# Mutating an antibody Fv against a DUF3489 protein

The target, a DUF3489 domain-containing protein from Alphaproteobacteria (possibly just one domain): MSTTESTSSVRPKPSSKLGIVLALLEKPQGASLAELVEVTGWLPHTTRAALTSLRKRGCAVVSEKAEGGGASVYRVRAEAA

The starting Fv: VH: EVKLLESGPGLVAPSESLSITCTISGFSLTDNDVSWIRQPPGKGLEWLGVILKNGNTKFNSLFKSRLSITRDNSKSQVFLEMDSLQTDDTAMYYCAKETSSKSSLYWGQGTSVTVSS VL: EIVMTQSPKFMSTSIGDRVNITCKATQNVRLLVTWYQQKPGQSPQALIFLASQRDTGVPARFTGSGSGTDFTLTINNVKSEDLADYFCLQSREYPLTFGSGTKLEIK

Computed backbone of the complex, before any changes:
């Protein structure tokens, strides 16, 4: 029986590329897909999959349309202040 | 090649206004945020504010009442204006490009401003 | 505002030594810390971004570690060209705030 799946890895390791993606999403202005691609060196599809992986880990990844109709900005919603 | 070059008055009398121009090359102001930072002699660095790529500004609350940050995208220039200078506003003033994929600053060379009667 | 407390303020060291410089944040800044080097008469240059990532051209003897509130810049095998001021920046929230700096002297 395995009920211990649980609590072991909510946040990715800080030094991993997934951890770096999360860090950029935590900036005040968030990050675009292009910025995430630049820092990781991943393909855009792989980078979008990383956003899904972060959501599965419990990170509140949201997207917002950039003003002026530009590329979407992604961020992790912080606790309400 | 990314470059930022600050140009200011050098010497300003107390109670007067400061105007500094940051001329940039190698990047677009509509794609990048530009911050202003100062370094008083023998003291730590102070972030003054930012003009975001969308043109909106954010200011350090300590300076907000006397700061203005504007830009001219066609001239590749960002402008810092500060009112009511006092001697403790003497500092090296920098503009810096925020590198979004690193969450870090790329600094200009700085311009020295002395506030003295 | 997030205060970054940096130590030591001054450090005198010998060529070949290992140096640790720390920054402590008053709030959780995740990985959003950059370390800068400012050589005399120059503007700051980034060494380490996102707490641990070396910037382009930075020697491997510079390393960064930490997350959350406690961050360390380590200089292994100090060289004479490392004479500089060093400081951290948090970019988790505005206003951006800096550590007070560390002046590194080489004996």
């Amino acid at each position: 029986m395995s009920t211990t799946e649980s609590t072991s890895s909510v946040r990715p390791k800080p030094s991993s590329k997934l951890g770096i993606v999360l860090a950029l999403l935590e900036k005040p202005q968030g990050a675009s897909l292009a910025e995430l691609v630049e820092v990781t060196g991943w393909l855009p599809h792989t980078t979008r999959a990383a956003l899904t992986s972060l959501r599965k880990r419990g990170c509140a990844v949201v997207s917002e349309k950039a003003e002026g109709g530009g590329a979407s900005v992604y961020r992790v919603r912080a606790e309400a202040a | 090649e990314v470059k930022l070059l600050e140009s200011g008055p050098g010497l300003v009398a107390p109670s007067e206004s400061l105007s500094i121009t940051c001329t940039i090359s190698g990047f677009s102001l509509t794609d990048n945020d530009v911050s202003w930072i100062r370094q008083p002699p023998g003291k730590g660095l102070e972030w003054l504010g930012v003009i975001l790529k969308n043109g909106n500004t954010k200011f350090n609350s300590l300076f907000k009442s006397r700061l203005s940050i504007t830009r001219d995208n066609s001239k590749s220039q960002v402008f810092l204006e500060m009112d009511s200078l006092q001697t403790d506003d003497t500092a090296m003033y920098y503009c810096a490009k925020e590198t979004s994929s690193k969450s870090s600053l790329y600094w200009g060379q700085g311009t020295s401003v002395t506030v003295s009667s | 505002e997030i205060v970054m407390t940096q130590s030591p303020k001054f450090m005198s060291t010998s060529i070949g030594d290992r140096v640790n410089i720390t920054c402590k944040a008053t709030q959780n800044v995740r990985l959003l810390v950059t370390w800068y080097q400012q050589k005399p008469g120059q503007s700051p240059q980034a060494l380490i971004f996102l707490a641990s990532q070396r910037d382009t051209g930075v020697p491997a003897r510079f390393t960064g570690s930490g997350s959350g509130t406690d961050f360390t810049l380590t200089i292994n095998n100090v060289k004479s060209e490392d004479l500089a001021d060093y400081f951290c920046l948090q970019s988790r929230e505005y206003p951006l705030t800096f550590g007070s700096g560390t002046k590194l002297e080489i004996k």

The Fv sits over the target's helix carrying Ile20 to Glu26, the following loop with Lys27, Pro28 and Gln29, and a helical stretch bearing Glu35 and Glu38. Binder residues are marked VH or VL, and unmarked residues are the target's. Numbering is sequential along each chain.

All structures and binding effects are computed, not measured. Each round mutates the baseline, the best design so far.

## Round 1: methionine in place of VH Leu52

What does a more flexible side chain do in CDR-H2? Predicted affinity is lower. The leucine rests against Gln29, whereas methionine finds no lasting partner. A new hydrogen bond from VH Glu98 to Gln29 apparently does not compensate.

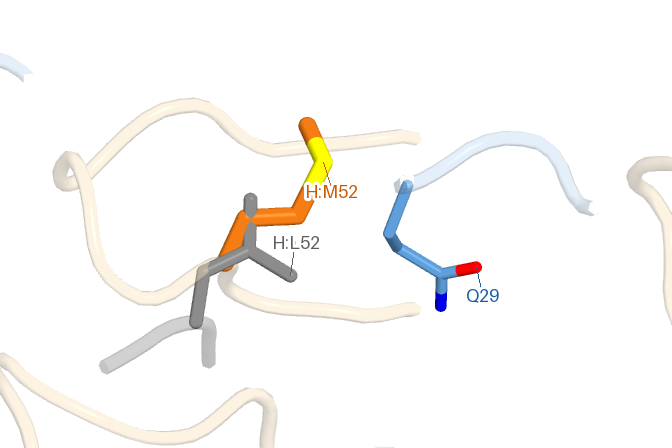
Methionine (orange) in place of VH Leu52 (gray), with target Gln29 (blue). Throughout, dashed lines are the polar contacts of just the one model drawn; a bond that most other predictions lack is treated as absent in the text.

## Round 2: phenylalanine in place of VH Leu52, asparagine in place of VL Leu32

Can one leucine turn aromatic and another polar? The pair is predicted to be strongly deleterious. VH Leu52 meets Gln29, and VL Leu32 in CDR-L1 covers Ala23, Glu26 and Lys27. The variant cannot be placed reliably on the target, and either mutation could be responsible.

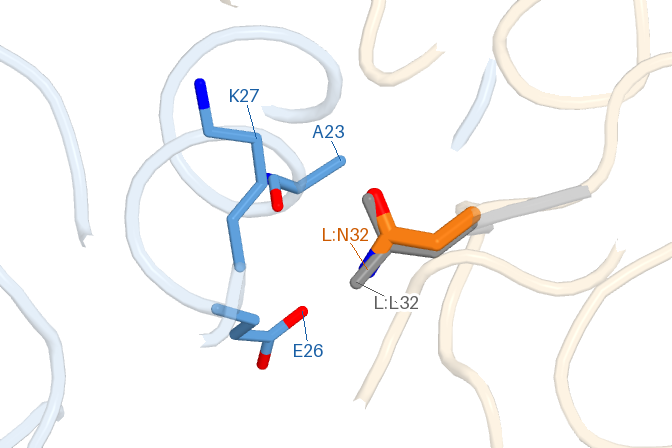
Asparagine in place of VL Leu32, overlaid on the earlier pose, with Ala23, Glu26 and Lys27.

## Round 3: lysine in place of VH Asn56, histidine in place of VL Arg30

What if CDR-H2 gains positive charge while CDR-L1 sheds it? Predicted affinity is higher, and both mutations enter the baseline. VH Lys56 forms a salt bridge with Glu67, where asparagine had no stable contact. VL His30 still leans on Glu26, giving up arginine's salt bridges to Glu26 and Glu79 but avoiding its like charge near Arg11. The new bridge, reduced repulsion or both may help.

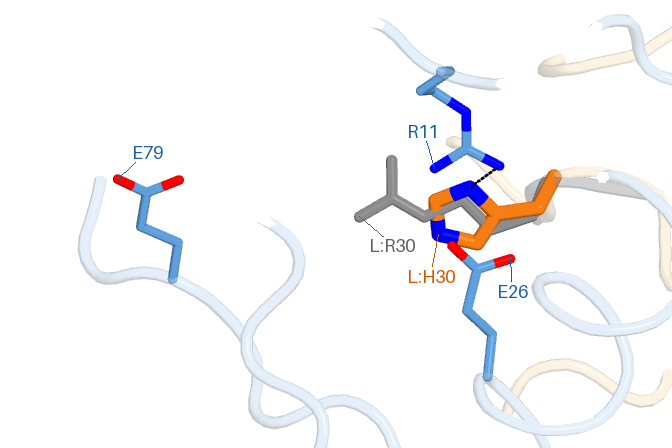
Histidine in place of VL Arg30, with Arg11, Glu26 and Glu79.

## Round 4: phenylalanine in place of VL Leu50, lysine in place of VL Arg92

How do a ring in CDR-L2 and a shorter cation in CDR-L3 fare? They are expected to reduce affinity sharply. The ring extends leucine's contact with Leu24 to Ile20 and Val39, but lysine only grazes the target, losing arginine's hydrogen bond to the Glu26 backbone. VH also loses contacts with Lys27 and Gln29, so the losses may outweigh the added packing.

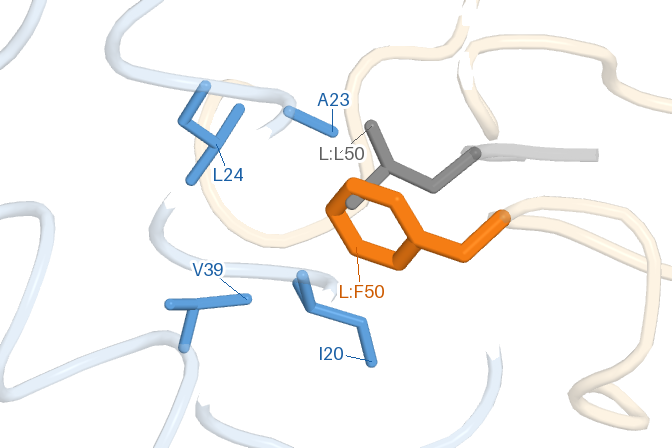
Phenylalanine in place of VL Leu50, with Ile20, Leu24 and Val39.

## Round 5: isoleucine in place of both VH Leu52 and VL Tyr94

Does beta-branching suit these CDR-H2 and CDR-L3 positions? The variant is predicted to bind far more weakly. In the baseline, the leucine meets Gln29 and the tyrosine meets Pro28. Aromatic rings often pair well with proline, but without a dependable pose for the variant, that explanation is tentative.

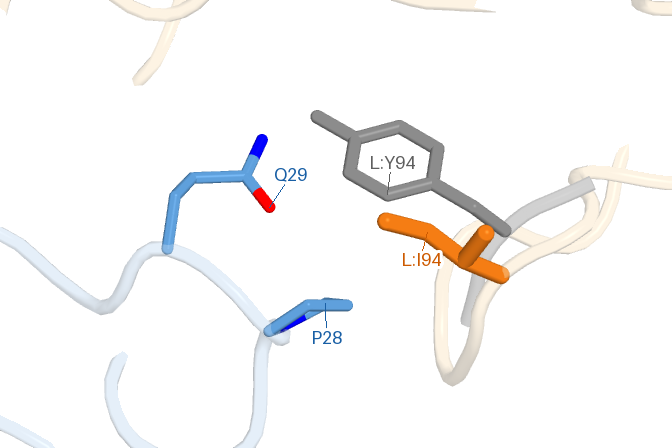
Isoleucine in place of VL Tyr94, with Pro28 and Gln29.

## Round 6: arginine in place of VL Gln53

What does a positive charge do in CDR-L2? It underperforms in silico. Like glutamine, arginine lies against Ile20, which offers its charge no partner. Elsewhere, VH Asn54 gains a hydrogen bond to Glu67 while VH Lys53 loses its salt bridge with Glu35, possibly a poor trade.

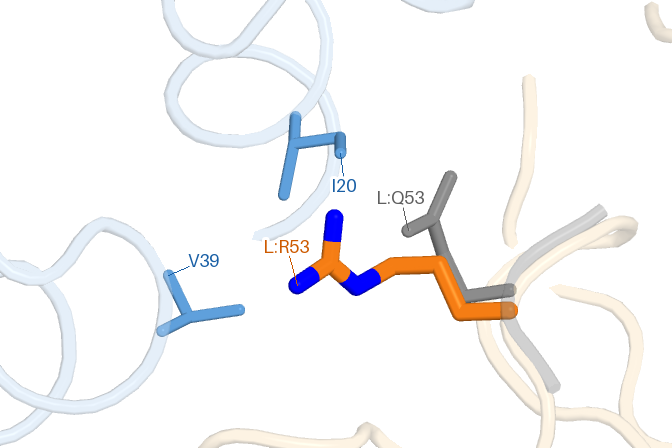
Arginine in place of VL Gln53, with Ile20 and Val39.

## Round 7: isoleucine in place of VL Leu31, tyrosine in place of VL Leu96

What follows from replacing leucines in CDR-L1 and CDR-L3? The variant is predicted to bind more tightly and becomes the baseline. Isoleucine keeps the contacts with Pro14 and Ala23, and tyrosine brushes Pro28 from a previously unengaged position. VH Ser101 shifts from Glu38 to Val39, VL Leu50 reaches Ile20, and VH Ser100 stops packing against Glu35. More hydrophobic contact may help, though neither mutation can be credited alone.

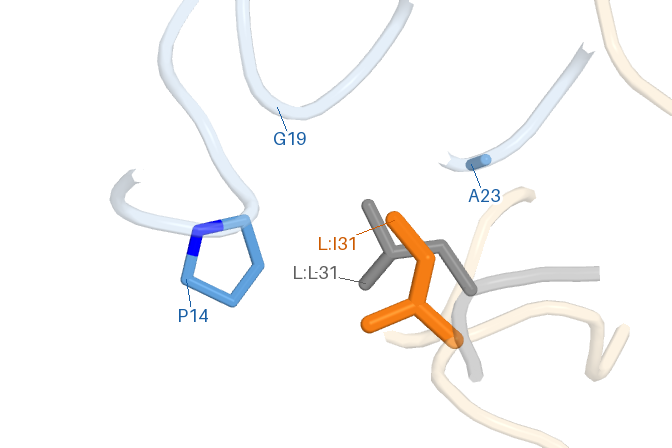
Isoleucine in place of VL Leu31, with Pro14, Gly19 and Ala23.

## Round 8: isoleucine in place of VL Leu32

How does the same leucine-to-isoleucine swap fare one position along? It is predicted to be deleterious. Isoleucine retains Ala23 and Lys27 but loses Glu26. VH Ser100 also loses its backbone hydrogen bond to Lys27, and VL Leu50 leaves Ile20, suggesting that branching here affects the wider fit.

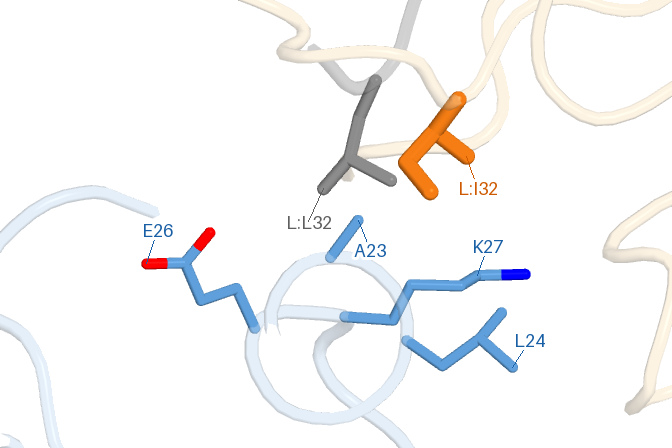
Isoleucine in place of VL Leu32, with Ala23, Glu26 and Lys27.

## Round 9: tryptophan in place of VL Leu32, threonine in place of VL Tyr94

What if CDR-L1 gains bulk while CDR-L3 loses it? Predicted affinity is much lower. No trustworthy pose emerges, so one can only suppose that tryptophan crowds leucine's spot by Ala23 and Lys27, or that threonine cannot replace the ring against Pro28.

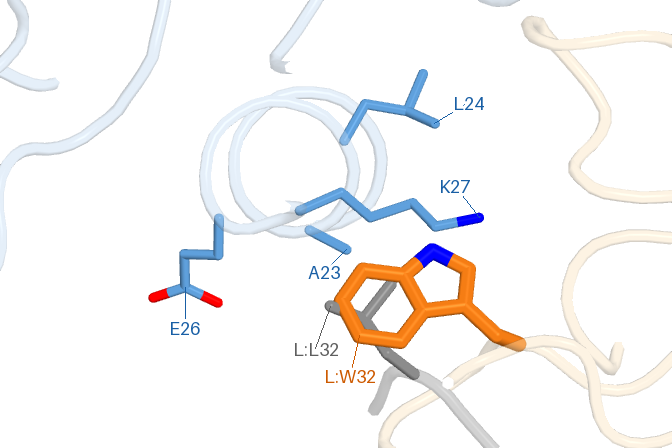
Tryptophan in place of VL Leu32, with Ala23, Glu26 and Lys27.

## Round 10: valine in place of VH Leu52, aspartate in place of VH Glu98

Does shortening side chains in CDR-H2 and CDR-H3 matter? The pair is predicted to be neutral, and the baseline stands. VH Leu52 has no persistent contact by now, nor does valine. Aspartate exchanges glutamate's salt bridge with Lys27 for a hydrogen bond to Gln29. New hydrogen bonds from VH Ser100 and VH Ser101 may offset packing lost at Ile20, Glu26 and Val39.

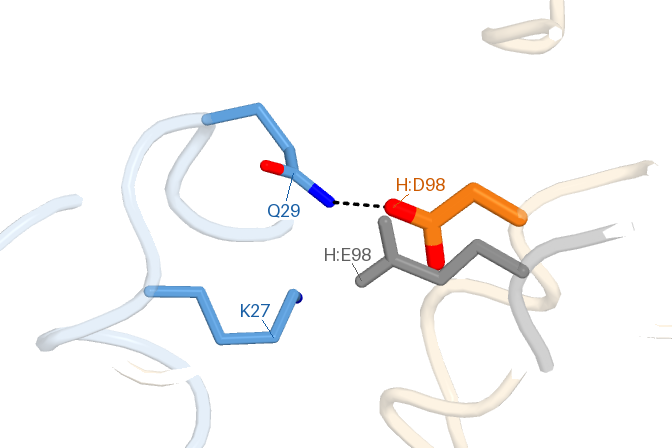
Aspartate in place of VH Glu98, with Lys27 and Gln29.

## Round 11: isoleucine in place of VH Ser100

How does a hydrophobic side chain fare here in CDR-H3? It is expected to enhance affinity and joins the baseline. Serine's backbone hydrogen bond to Lys27 gives way to packing against Gln29, Ala31 and Glu35. Hydrogen bonds form from VH Ser101 to Glu38 and VH Ser103 to Lys27, although VL loses some packing at Ile20 and Glu26. Isoleucine probably covers surface that serine is too small to reach.

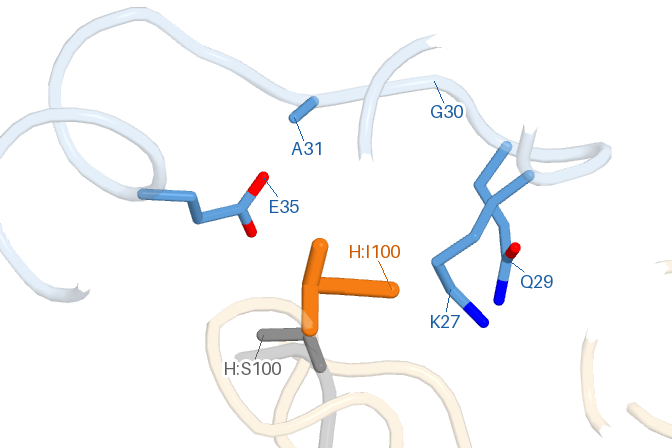
Isoleucine in place of VH Ser100, with Lys27, Gln29, Ala31 and Glu35.

## Round 12: histidine in place of VL Ile31, glutamine in place of VL Arg92

Do these polar replacements suit CDR-L1 and CDR-L3? The variant is predicted to bind more weakly. Histidine keeps Pro14 and hydrogen-bonds to Arg11 but abandons Ile20 and Ala23. Glutamine preserves the bond to the Glu26 backbone without arginine's packing. VH Ile100 also slips from Gln29 and Ala31 toward Leu24, so disturbed packing is a plausible cause.

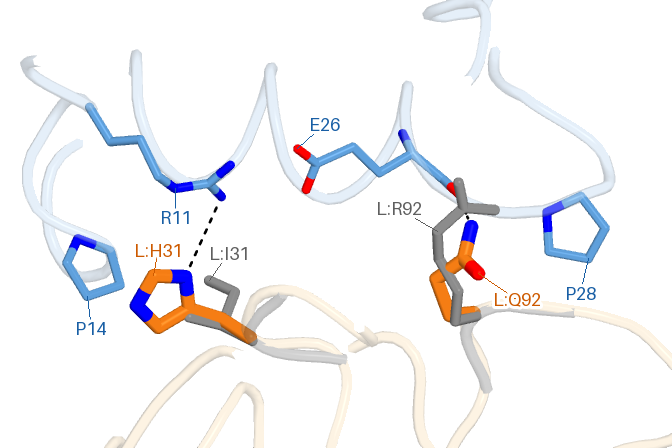
Histidine and glutamine in place of VL Ile31 and VL Arg92, with Arg11, Pro14, Glu26 and Pro28, and the old binder overlaid on the new pose.

## Round 13: glycine in place of VH Asp33, leucine in place of VH Ser101

What happens when CDR-H1 and CDR-H3 give up polar groups? Predicted affinity is lower. Glycine lacks aspartate's hydrogen bond to Gln29, and leucine lies against Glu35 and Glu38 without serine's bond to Glu38. Lys27 also loses its bonds with VH Glu98 and VH Ser103, suggesting a weakened polar network.

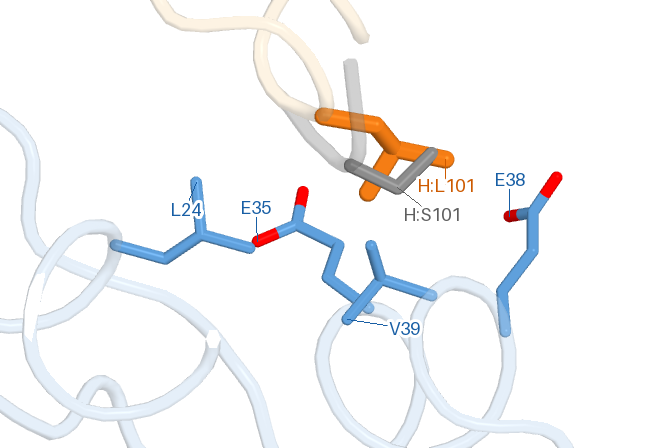
Leucine in place of VH Ser101, with Glu35, Glu38 and Val39.

## Round 14: phenylalanine in place of VL Leu32

What does an aromatic ring alone do at this CDR-L1 position? It underperforms in silico by a wide margin. The ring keeps Ala23 and Lys27 and adds Leu24. However, hydrogen bonds from VH Asp33 to Gln29 and VL His30 to Arg11 disappear, as does VH Ser103's packing against Lys27. The bulk may displace other parts of the interface.

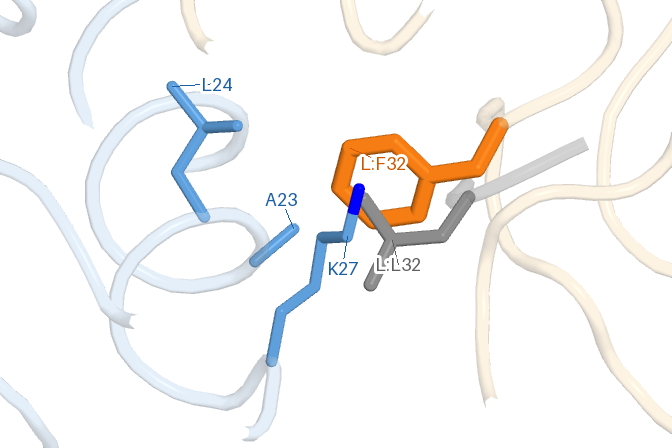
Phenylalanine in place of VL Leu32, with Ala23, Leu24 and Lys27.

## Round 15: phenylalanine in place of VH Lys56, isoleucine in place of VL Leu32

How does this isoleucine fare alongside a ring in CDR-H2? Together they are expected to reduce affinity. Phenylalanine touches Glu67, which the lysine no longer holds steadily, and isoleucine meets Ala23 and Lys27 just as leucine does. These contacts do not explain the result, though it agrees with round 8.

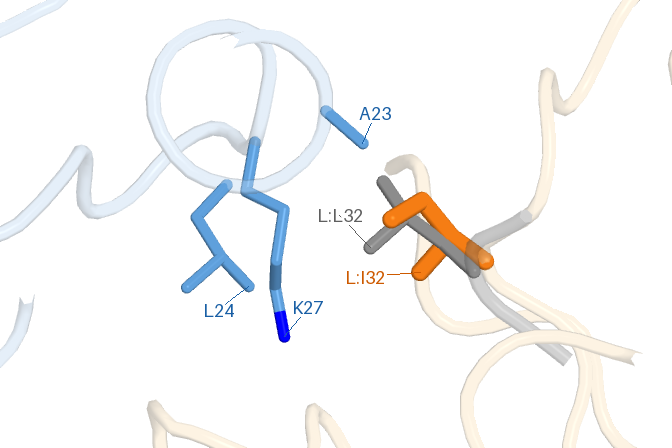
Isoleucine in place of VL Leu32, with Ala23, Leu24 and Lys27.

## Round 16: phenylalanine in place of VH Ile100, lysine in place of VL Arg92

What comes of a ring in CDR-H3 and lysine in CDR-L3? Predicted affinity is about the same, so neither is kept. Phenylalanine retains Ala31 and Glu35 and trades Gln29 for Leu24 and Val39. Lysine loses the bond to the Glu26 backbone, and VH Ser101 releases Glu38. Gains and losses may cancel.

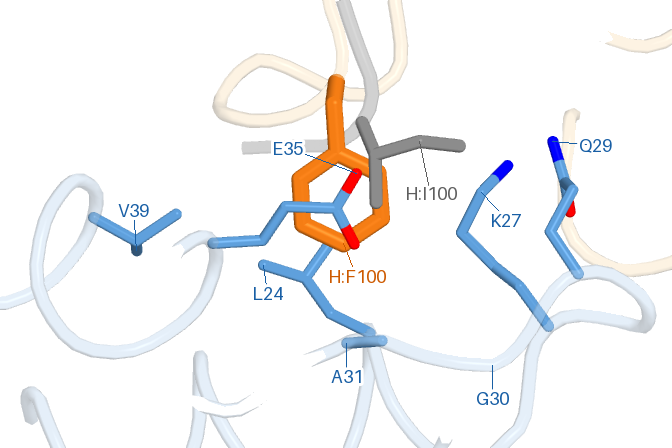
Phenylalanine in place of VH Ile100, with Leu24, Ala31, Glu35 and Val39.

## Round 17: glycine in place of VL Ser91

Does this CDR-L3 side chain matter? Its removal is predicted to be neutral, and serine stays. The hydrogen bond to Lys27 comes from the backbone, which probably explains why glycine serves equally well. The salt bridge from VH Lys53 to Glu35 is lost at no evident cost.

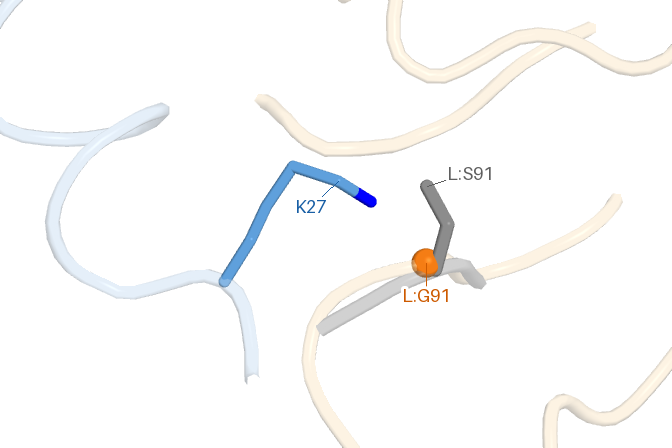
Glycine in place of VL Ser91, with Lys27.

## The final design

The best design overall is the baseline from round 11: VH: EVKLLESGPGLVAPSESLSITCTISGFSLTDNDVSWIRQPPGKGLEWLGVILKNGKTKFNSLFKSRLSITRDNSKSQVFLEMDSLQTDDTAMYYCAKETISKSSLYWGQGTSVTVSS VL: EIVMTQSPKFMSTSIGDRVNITCKATQNVHILVTWYQQKPGQSPQALIFLASQRDTGVPARFTGSGSGTDFTLTINNVKSEDLADYFCLQSREYPYTFGSGTKLEIK

It carries VH Lys56, VH Ile100, VL His30, VL Ile31 and VL Tyr96. Its predicted affinity is far higher than the starting Fv's, and its interface is modelled with confidence.

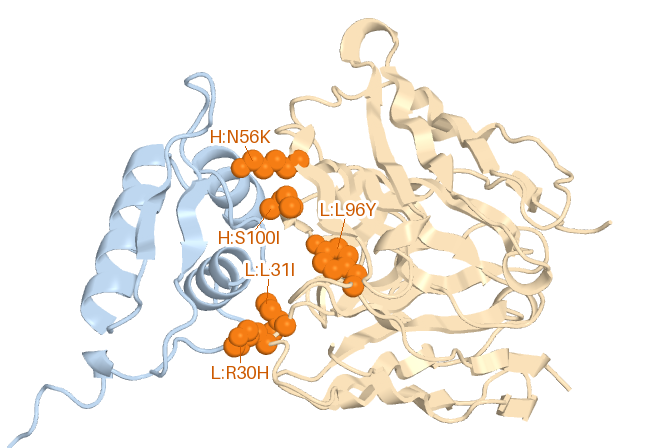
The final complex, with the target pale blue, the binder pale orange and the mutated side chains as orange spheres.

## What this target wants from a binder

The predictions favor hydrophobic packing around a polar center. VH position 100 suits a sizeable nonpolar side chain against Ala31 and Glu35, and isoleucine there is the only gain traced to a single mutation. Near Ala23, they favor an aliphatic residue at VL position 31 and leucine at VL position 32, where every variant carrying a replacement underperforms in silico.

In the center, Lys27 and Gln29 take polar partners, including the acids VH Asp33 and VH Glu98, along with VH Ser103, VL Tyr94 and VL Tyr96. Around them, the favored design has VH Ser101 at Glu38, VL Arg92 at the Glu26 backbone and VL His30 beside Arg11. Support for these choices comes from modelled contacts and paired mutations, so it is less direct.

The predictions argue against aromatic or beta-branched residues at VL position 32, arginine at VL position 53 and, more tentatively, removing the ring beside Pro28. Extra bulk tends to be disfavored when it costs the hydrogen bonds around Lys27 and Gln29.